# A nanobody against a bacterial DM2 domain-containing protein

The starting design is a 112-residue nanobody modelled against a bacterial DM2 domain-containing protein. All structures and binding effects described here are computed predictions, not experimental findings.

Target sequence: MTTTPKKKNSAFMRPVQVSETLAEIVGAGPMPRTEVTKKLWDYIKKHKLQDPKNKRNINPDAKLAKALGSPQPIDMFKMTSKISQHLKEPTAAPAR

Starting nanobody: EVQLVESGGGLVQAGGSLRLSCVASGITSDLLYMAWYRQPPGNERDWVATILDDFTEYADSVKGRFTVSRDNAKNTLYLQMNSLEPEDTATYYCWDKILRIWGQGTLVTVSS

This is the structural model for those sequences.
Amino acid sequence: MTTTPKKKNSAFMRPVQVSETLAEIVGAGPMPRTEVTKKLWDYIKKHKLQDPKNKRNINPDAKLAKALGSPQPIDMFKMTSKISQHLKEPTAAPAR
Amino acid sequence: EVQLVESGGGLVQAGGSLRLSCVASGITSDLLYMAWYRQPPGNERDWVATILDDFTEYADSVKGRFTVSRDNAKNTLYLQMNSLEPEDTATYYCWDKILRIWGQGTLVTVSS
């Protein structure tokens, strides 16, 4: 009987850092990726940021635009992927 | 600990239907951003479908035949497979794109 994979679960459970701009949306970190994503989507639905004519598109408000680095409408799949990529380990490349 | 467990695979005749389930347990992402993949015998895993919130995308080879749905009350992701063909024979996996975890897979065999 084989044991379950050990490294996958530990990686996803680790809290990630949350930037100051993203913290205005999801709250201060550190927190798990699942919590960041849930709070992001809670914010989007609470503030009705989905385009009512095309709910796949997100129209950022001022706070979300700051966190995304752009005020432009963005596809929900791309937005969620972009936010997820920024939640890597705390050792992001340092400033020089 | 989080687990994804697929079930519902089996042997089915061409033209038939199957409904696969992927049950999530532990701390989950509410199945917000999930995908189905399949691995035909002796081949690599192929993307089948993705669901994010209420929106779905499908591989061309399954479009119109397969449907992804979610039941959050049961922490379950579904793949309804209709008009099955022998080339649909594969082990089917669910993938949580936020948690980066795979299920164990469930085998679907479609006979002519």

Residues are numbered sequentially along each chain, without an antibody numbering scheme.

The nanobody sets all three CDR loops against a largely helical surface. In CDR1, L32 rests on the target's T37 and W41, Y33 meets F77 and T80, and D30 forms a salt bridge with K38. CDR2 gathers T50, L52, F55 and E57 around the target's F77, while D53 and E57 pair with the target's K45 and R56. From CDR3, I98 and L99 reach the target's T34.

Each mutant is made from the template, the best design so far, and its replacements are carried forward only if it is predicted to bind better. Replacements always refer to the nanobody.

## CDR3 and CDR1 along the target's helices

The first mutant combines I98E and R100Y in CDR3. I98 lies against the target's R33, T34 and T37, while R100 has no lasting contact. Relative to the template, the pair is predicted to weaken the association greatly, and no reliable pose emerges. Glutamate might seem a partner for R33, but it may be a poor substitute for a nonpolar side chain beside the threonines. The tyrosine could also contribute.

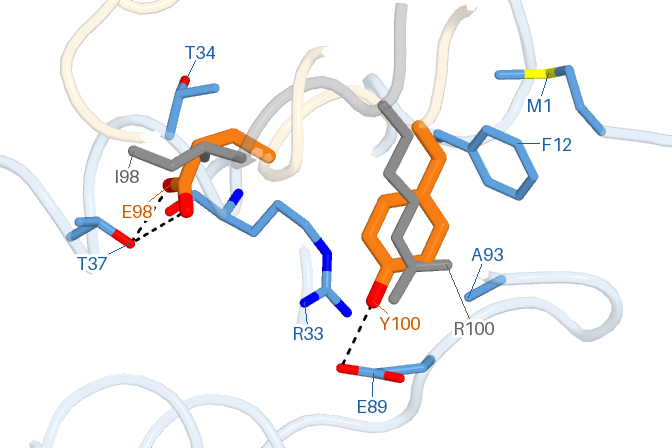
I98E and R100Y near the target's R33, T34 and T37, with old side chains in gray, new ones in orange and target residues in blue. The close-ups each come from a single predicted structure, whose polar contacts are dashed; the description keeps to bonds found in a majority of the models.

R100D, alone, reverses the charge at that same position outside the steady contacts. Predicted affinity worsens, and the binding mode becomes uncertain. The contacts do not explain the loss.

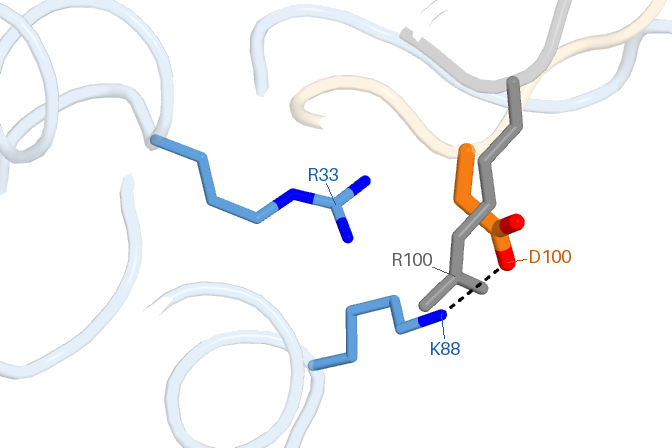
R100D with the target's R33 and K88.

Y33I and K97H exchange the CDR1 ring touching the target's F77 and T80, along with a CDR3 lysine that has no regular partner. The result is a large predicted affinity loss. With no dependable pose, the effect of removing the ring cannot be separated from that of adding histidine.

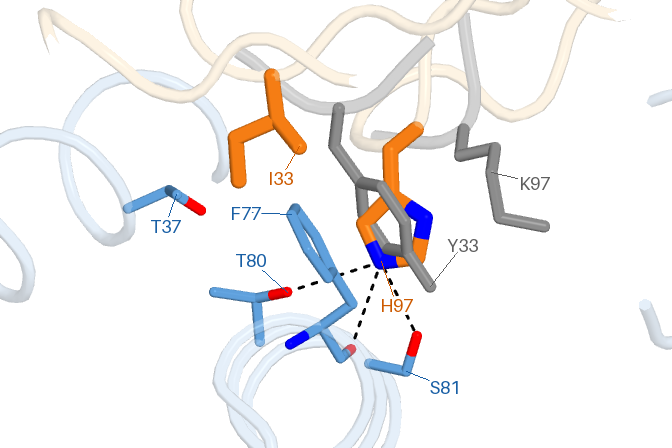
Y33I and K97H with the target's T37, F77, T80 and S81.

L32G removes the CDR1 side chain resting on the target's T37 and W41. The modelled association is weaker than the template's, and the nanobody finds no clear placement. Glycine probably leaves the tryptophan less covered and may also loosen the loop.

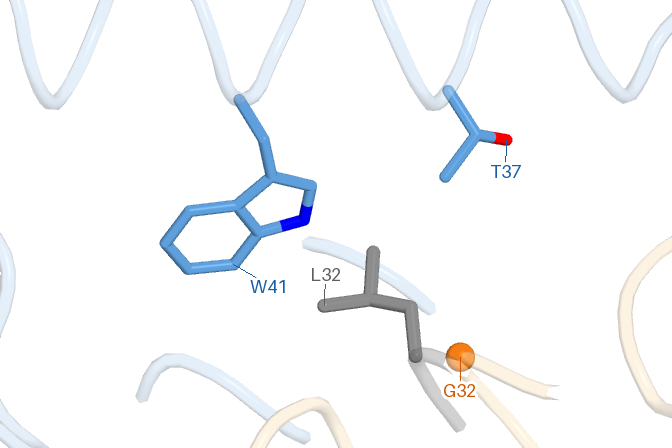
L32G beside the target's T37 and W41.

## CDR2 around M76 and F77, with the neighboring loops

The next mutant carries F55M, L99F and I101L. In CDR2, F55 spans the target's K55, R56, M76 and F77; in CDR3, L99 touches T34 and I101 grazes N9. Computed affinity declines, and the pose is unresolved. All three replacements remain hydrophobic, which suggests that shape matters at one or more of these positions.

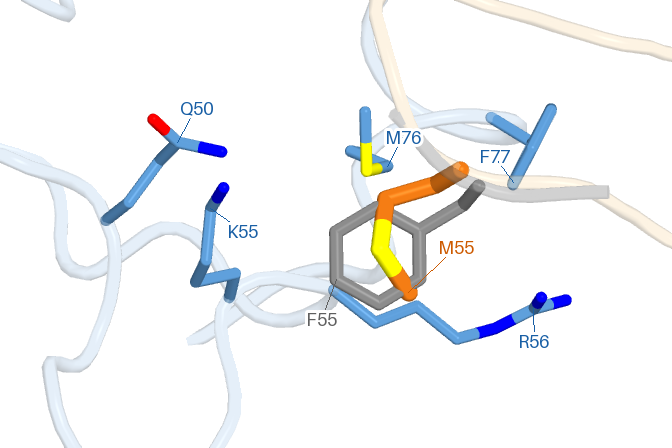
F55M among the target's K55, R56, M76 and F77.

L52M alters only the CDR2 leucine seated against the target's M76, F77 and T80. This mutant shows a predicted loss of affinity and has no trustworthy pose. Methionine is similar in size but unbranched and more flexible, so it may fill this hydrophobic site less firmly.

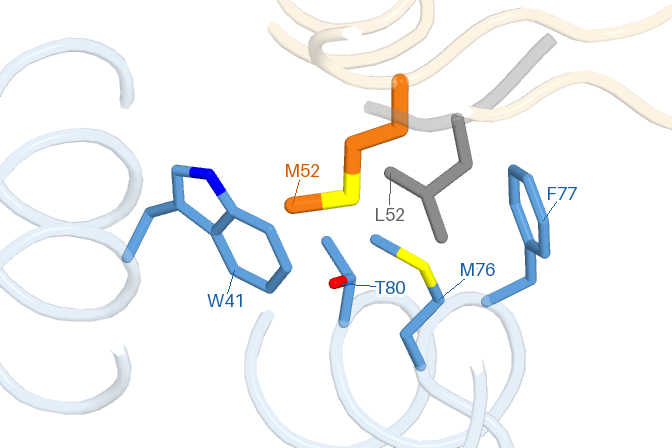
L52M with the target's W41, M76, F77 and T80.

L32T, F55L and I101Y affect all three loops: L32 on the target's T37 and W41, F55 between K55 and F77, and I101 at the fringe near N9. Together they are predicted to weaken the association severely, leaving the placement in doubt. Less nonpolar cover for W41 would fit the L32G result, though threonine is not tested alone.

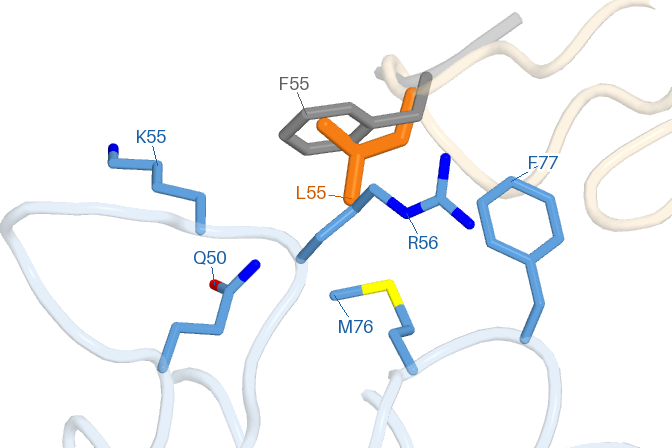
F55L with the target's K55, R56, M76 and F77.

F55D and I98D put acids in place of hydrophobic residues that touch the target's K55, R56, M76 and F77, and its R33, T34 and T37, respectively. Predicted affinity falls steeply, with no credible pose. Both sites have basic neighbors, but their nonpolar surfaces probably make a carboxylate costly to bury.

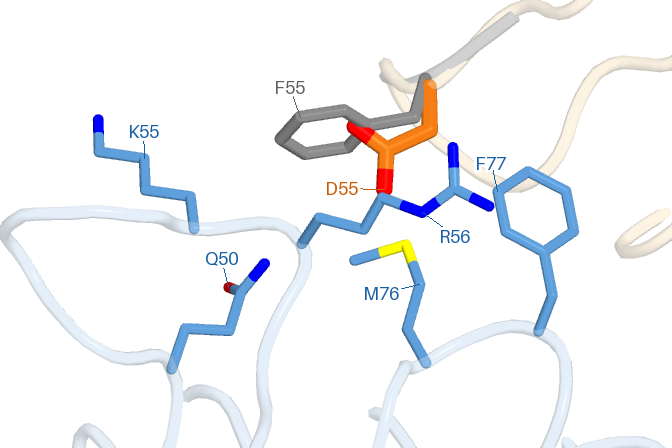
F55D, laid onto the template's pose, with the target's K55, R56, M76 and F77.

L99H and I101L change the CDR3 residues that meet the target's T34 and brush N9. A large affinity loss is predicted, and the model settles on no firm arrangement. Histidine may be too polar for position 99, although the effect of I101L is unknown.

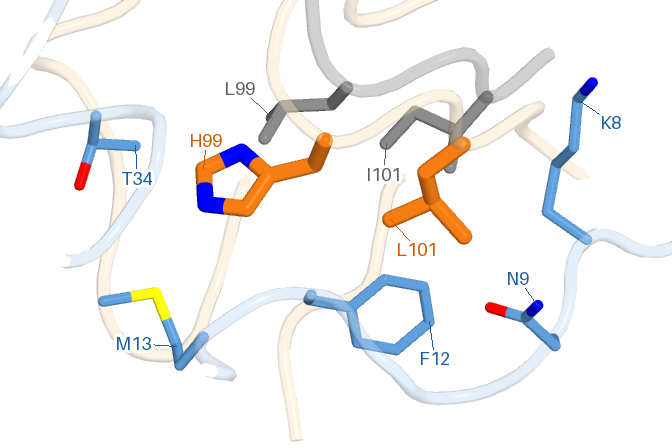
L99H and I101L near the target's N9, F12, M13 and T34.

T50S, L52Y and R100H come together. T50 touches the target's F77, L52 meets M76, F77 and T80, and R100 has no persistent partner. The computed association is weaker than the template's, and the pose is unreliable. A lost methyl group, a buried tyrosine hydroxyl or the missing arginine could each be responsible.

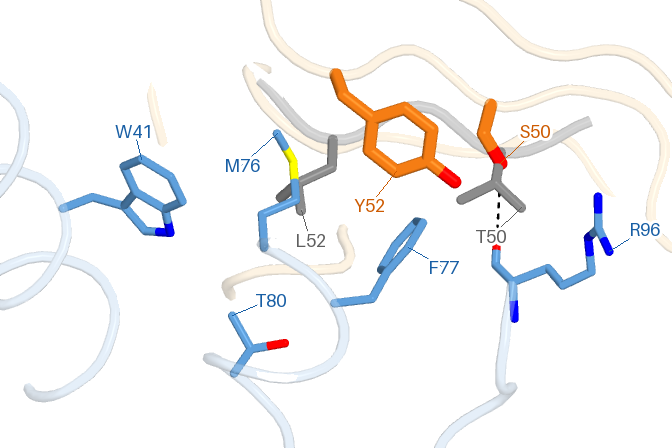
L52Y and T50S with the target's W41, M76, F77 and T80.

## The edges of the F77 patch

T28D, Y33I and F55V replace a CDR1 threonine that skims the target's T34 and the two rings flanking F77. Predicted affinity improves, and this mutant becomes the template.

The pose shifts. I33 keeps the contact with the target's T80, V55 meets K55, M76 and F77, and D28 has no steady partner. The nanobody's D54 gains a salt bridge to K55 and its V2 a backbone hydrogen bond to N9, while L52 leaves T80. Smaller branched side chains may permit this reseating, but no single replacement can be credited. Y33I also appears in a much poorer mutant alongside K97H, so its context evidently matters.

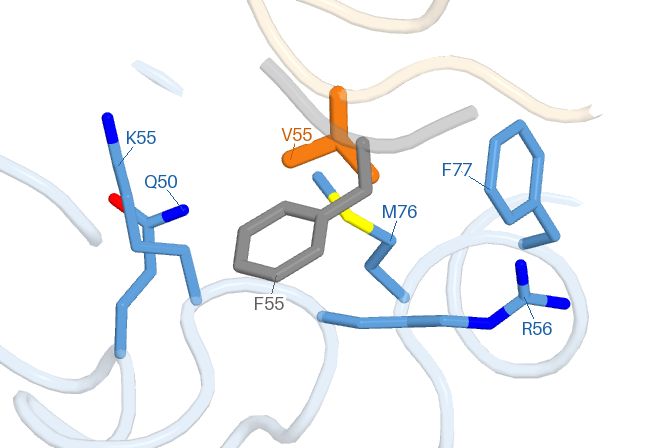
F55V with the target's K55, R56, M76 and F77.

E57I replaces the CDR2 glutamate that lies against the target's R56 and F77 and forms a salt bridge with R56. The mutant gives a predicted affinity gain and is the new template. The pose shifts again, with I57 touching both residues and the nanobody's S29 meeting T34. Nonpolar contact with the phenyl ring and the arginine's aliphatic stem appears to be worth more than the ion pair.

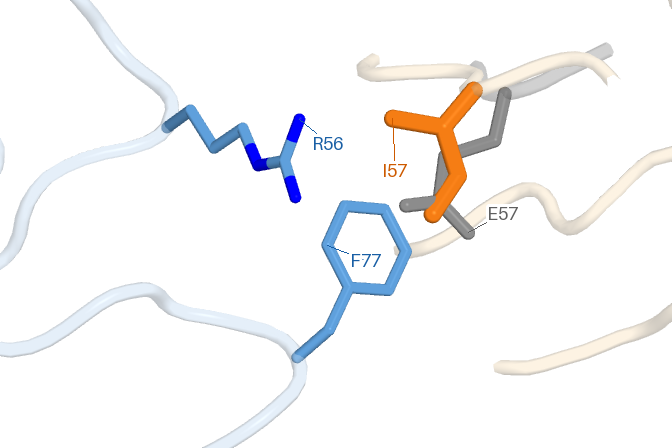
E57I beside the target's R56 and F77.

I33Q and I101G change a CDR1 residue now touching the target's T37 and T80, and a CDR3 residue without a stable contact. Relative to the template, they are predicted to weaken the association greatly. The nanobody adopts a different pose, with Q33 against F77 and G101 still unengaged. The polar amide may suit the site poorly, or glycine may unsettle CDR3.

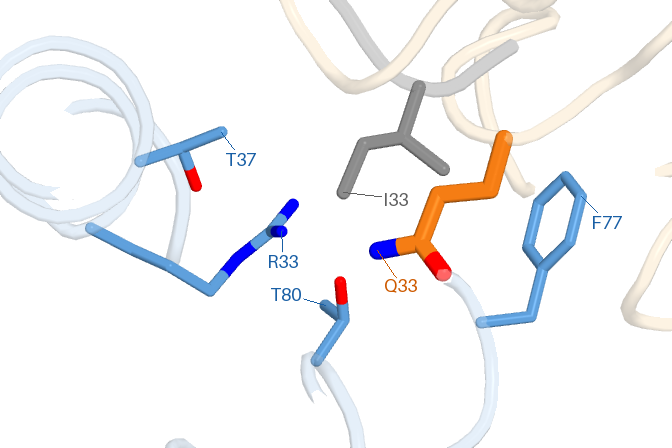
I33Q with the target's R33, T37, F77 and T80.

D30N and I57V neutralize a CDR1 aspartate that here only brushes the target's K38, and trim the isoleucine on R56 and F77. Predicted affinity is about maintained, so the template stays. N30 forms a hydrogen bond to the backbone of the target's T34, which S29 no longer touches, and V57 keeps the isoleucine's partners. Valine seems adequate, unless the two effects offset each other.

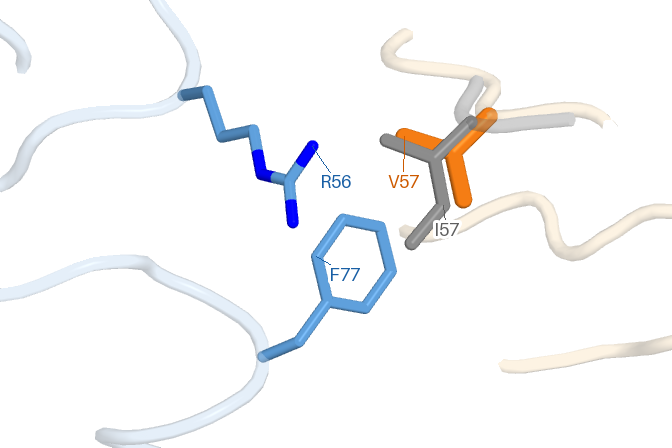
I57V with the target's R56 and F77.

L32F, I57Y and R100I replace the residues on the target's T37 and W41, on R56 and F77, and on F12, which R100 now reaches. The predicted affinity loss is large, and no convincing pose is found. The new rings may crowd sites occupied by aliphatic residues, and losing R100 may add to the cost.

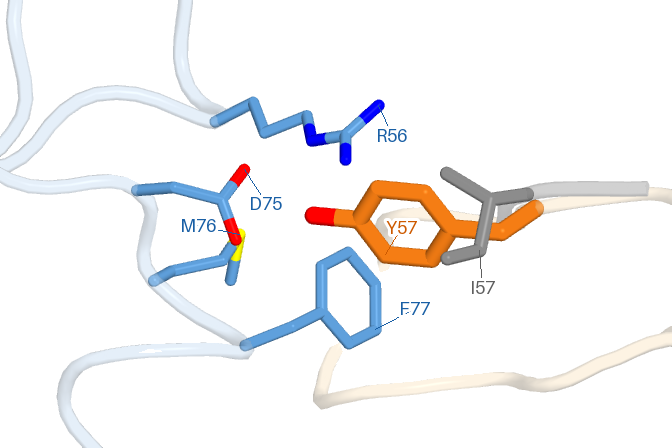
I57Y, laid onto the template's pose, with the target's R56, M76 and F77.

V55F, I57D and K97R restore the ring where valine touches the target's M76 and F77, return an acid to the site by R56 and F77, and alter a lysine grazing S81. The modelled association is much weaker than the template's.

In a shifted pose, F55 meets K55, R56 and M76, while R97 only skims T80 and S81. D57 touches F77 and forms a salt bridge with R56, which also gains a backbone hydrogen bond with the nanobody's T56. However, D54 loses its bridge to K55 and S29 leaves T34. As with E57I, an ion pair to R56 seems a poor substitute for nonpolar fit.

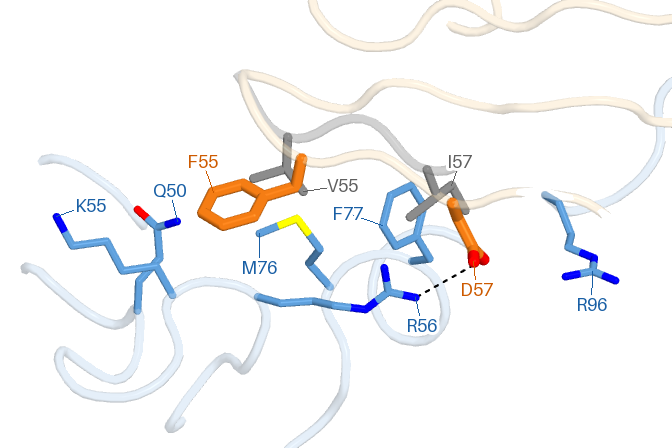
V55F and I57D with the target's K55, R56, M76 and F77.

## The W41 and M13 surfaces

L52F and L99I replace the CDR2 leucine now among the target's W41, M76, F77 and T80, and the CDR3 leucine on M13 and T34. Predicted affinity improves, and both enter the template. F52 keeps the same neighbors, although V55 loses F77. I99 stays on M13, leaves T34 and makes a backbone hydrogen bond to the target's S10. A rigid, nonpolar ring may fill the aromatic site better than leucine or methionine, but the gain could come from either replacement.

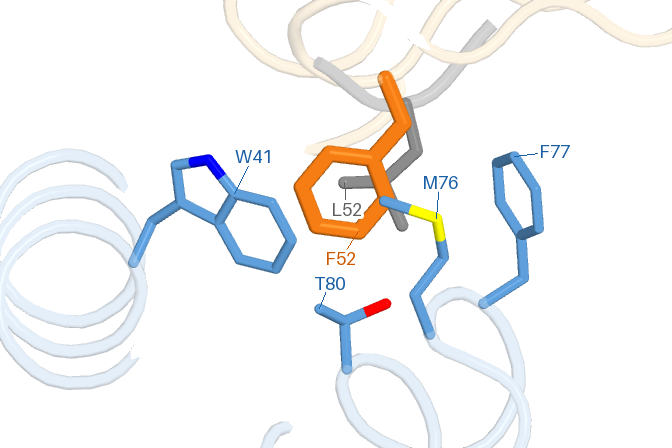
L52F among the target's W41, M76, F77 and T80.

K97H and I99N change a CDR3 lysine with no steady partner and the isoleucine engaging the target's S10 and M13. The mutant shows a large predicted affinity loss and no dependable pose. Asparagine probably covers methionine poorly, though K97H is shared with an earlier large loss and may also be responsible.

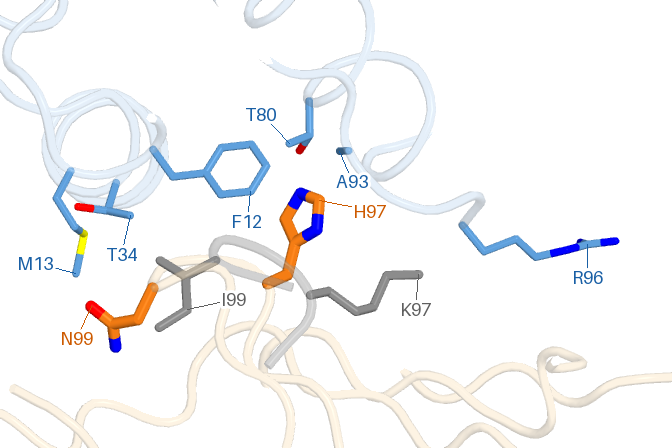
I99N and K97H with the target's F12, M13, T34 and T80.

## What the target asks of a binder

The best design carries T28D, Y33I, L52F, F55V, E57I and L99I. It has a confidently modelled interface and is predicted to bind far better than the start.

Final nanobody: EVQLVESGGGLVQAGGSLRLSCVASGIDSDLLIMAWYRQPPGNERDWVATIFDDVTIYADSVKGRFTVSRDNAKNTLYLQMNSLEPEDTATYYCWDKIIRIWGQGTLVTVSS

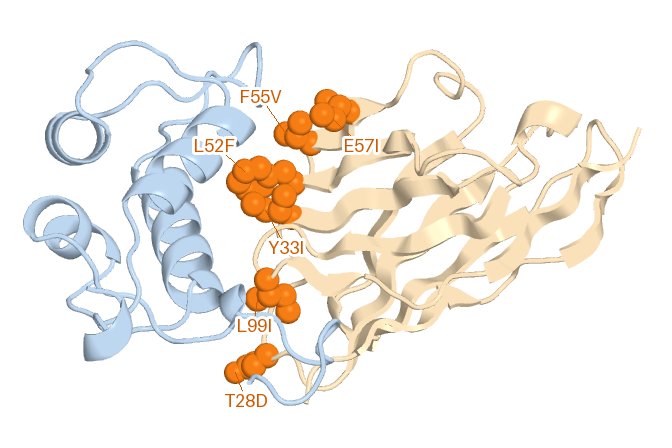
The final complex, with the target in pale blue, the nanobody in pale orange and side chains that differ from the start as orange spheres.

The predictions favor a hydrophobic center over the target's W41, M76, F77 and T80. On the nanobody, this means phenylalanine at 52, leucine at 32 and threonine at 50, bordered by compact, branched side chains: isoleucine at 33, valine at 55, and isoleucine or perhaps valine at 57. In CDR3, isoleucines at 98 and 99 cover the target's T34 and T37 region and its M13, and R100 rests on F12. Around the rim, the nanobody's D30, D53 and D54 pair with the target's K38, K45 and K55, although D30 appears dispensable.

Single replacements argue against glycine at 32, methionine at 52, aspartate at 100 and glutamate at 57. Combined mutants argue less directly against acids at 55 and 98, polar residues at 33 and 99, histidine at 97, and rings at 32 and 57. Overall, the predictions favor keeping charge at the rim and fitting nonpolar side chains closely in the center, even where a basic target residue lies within reach.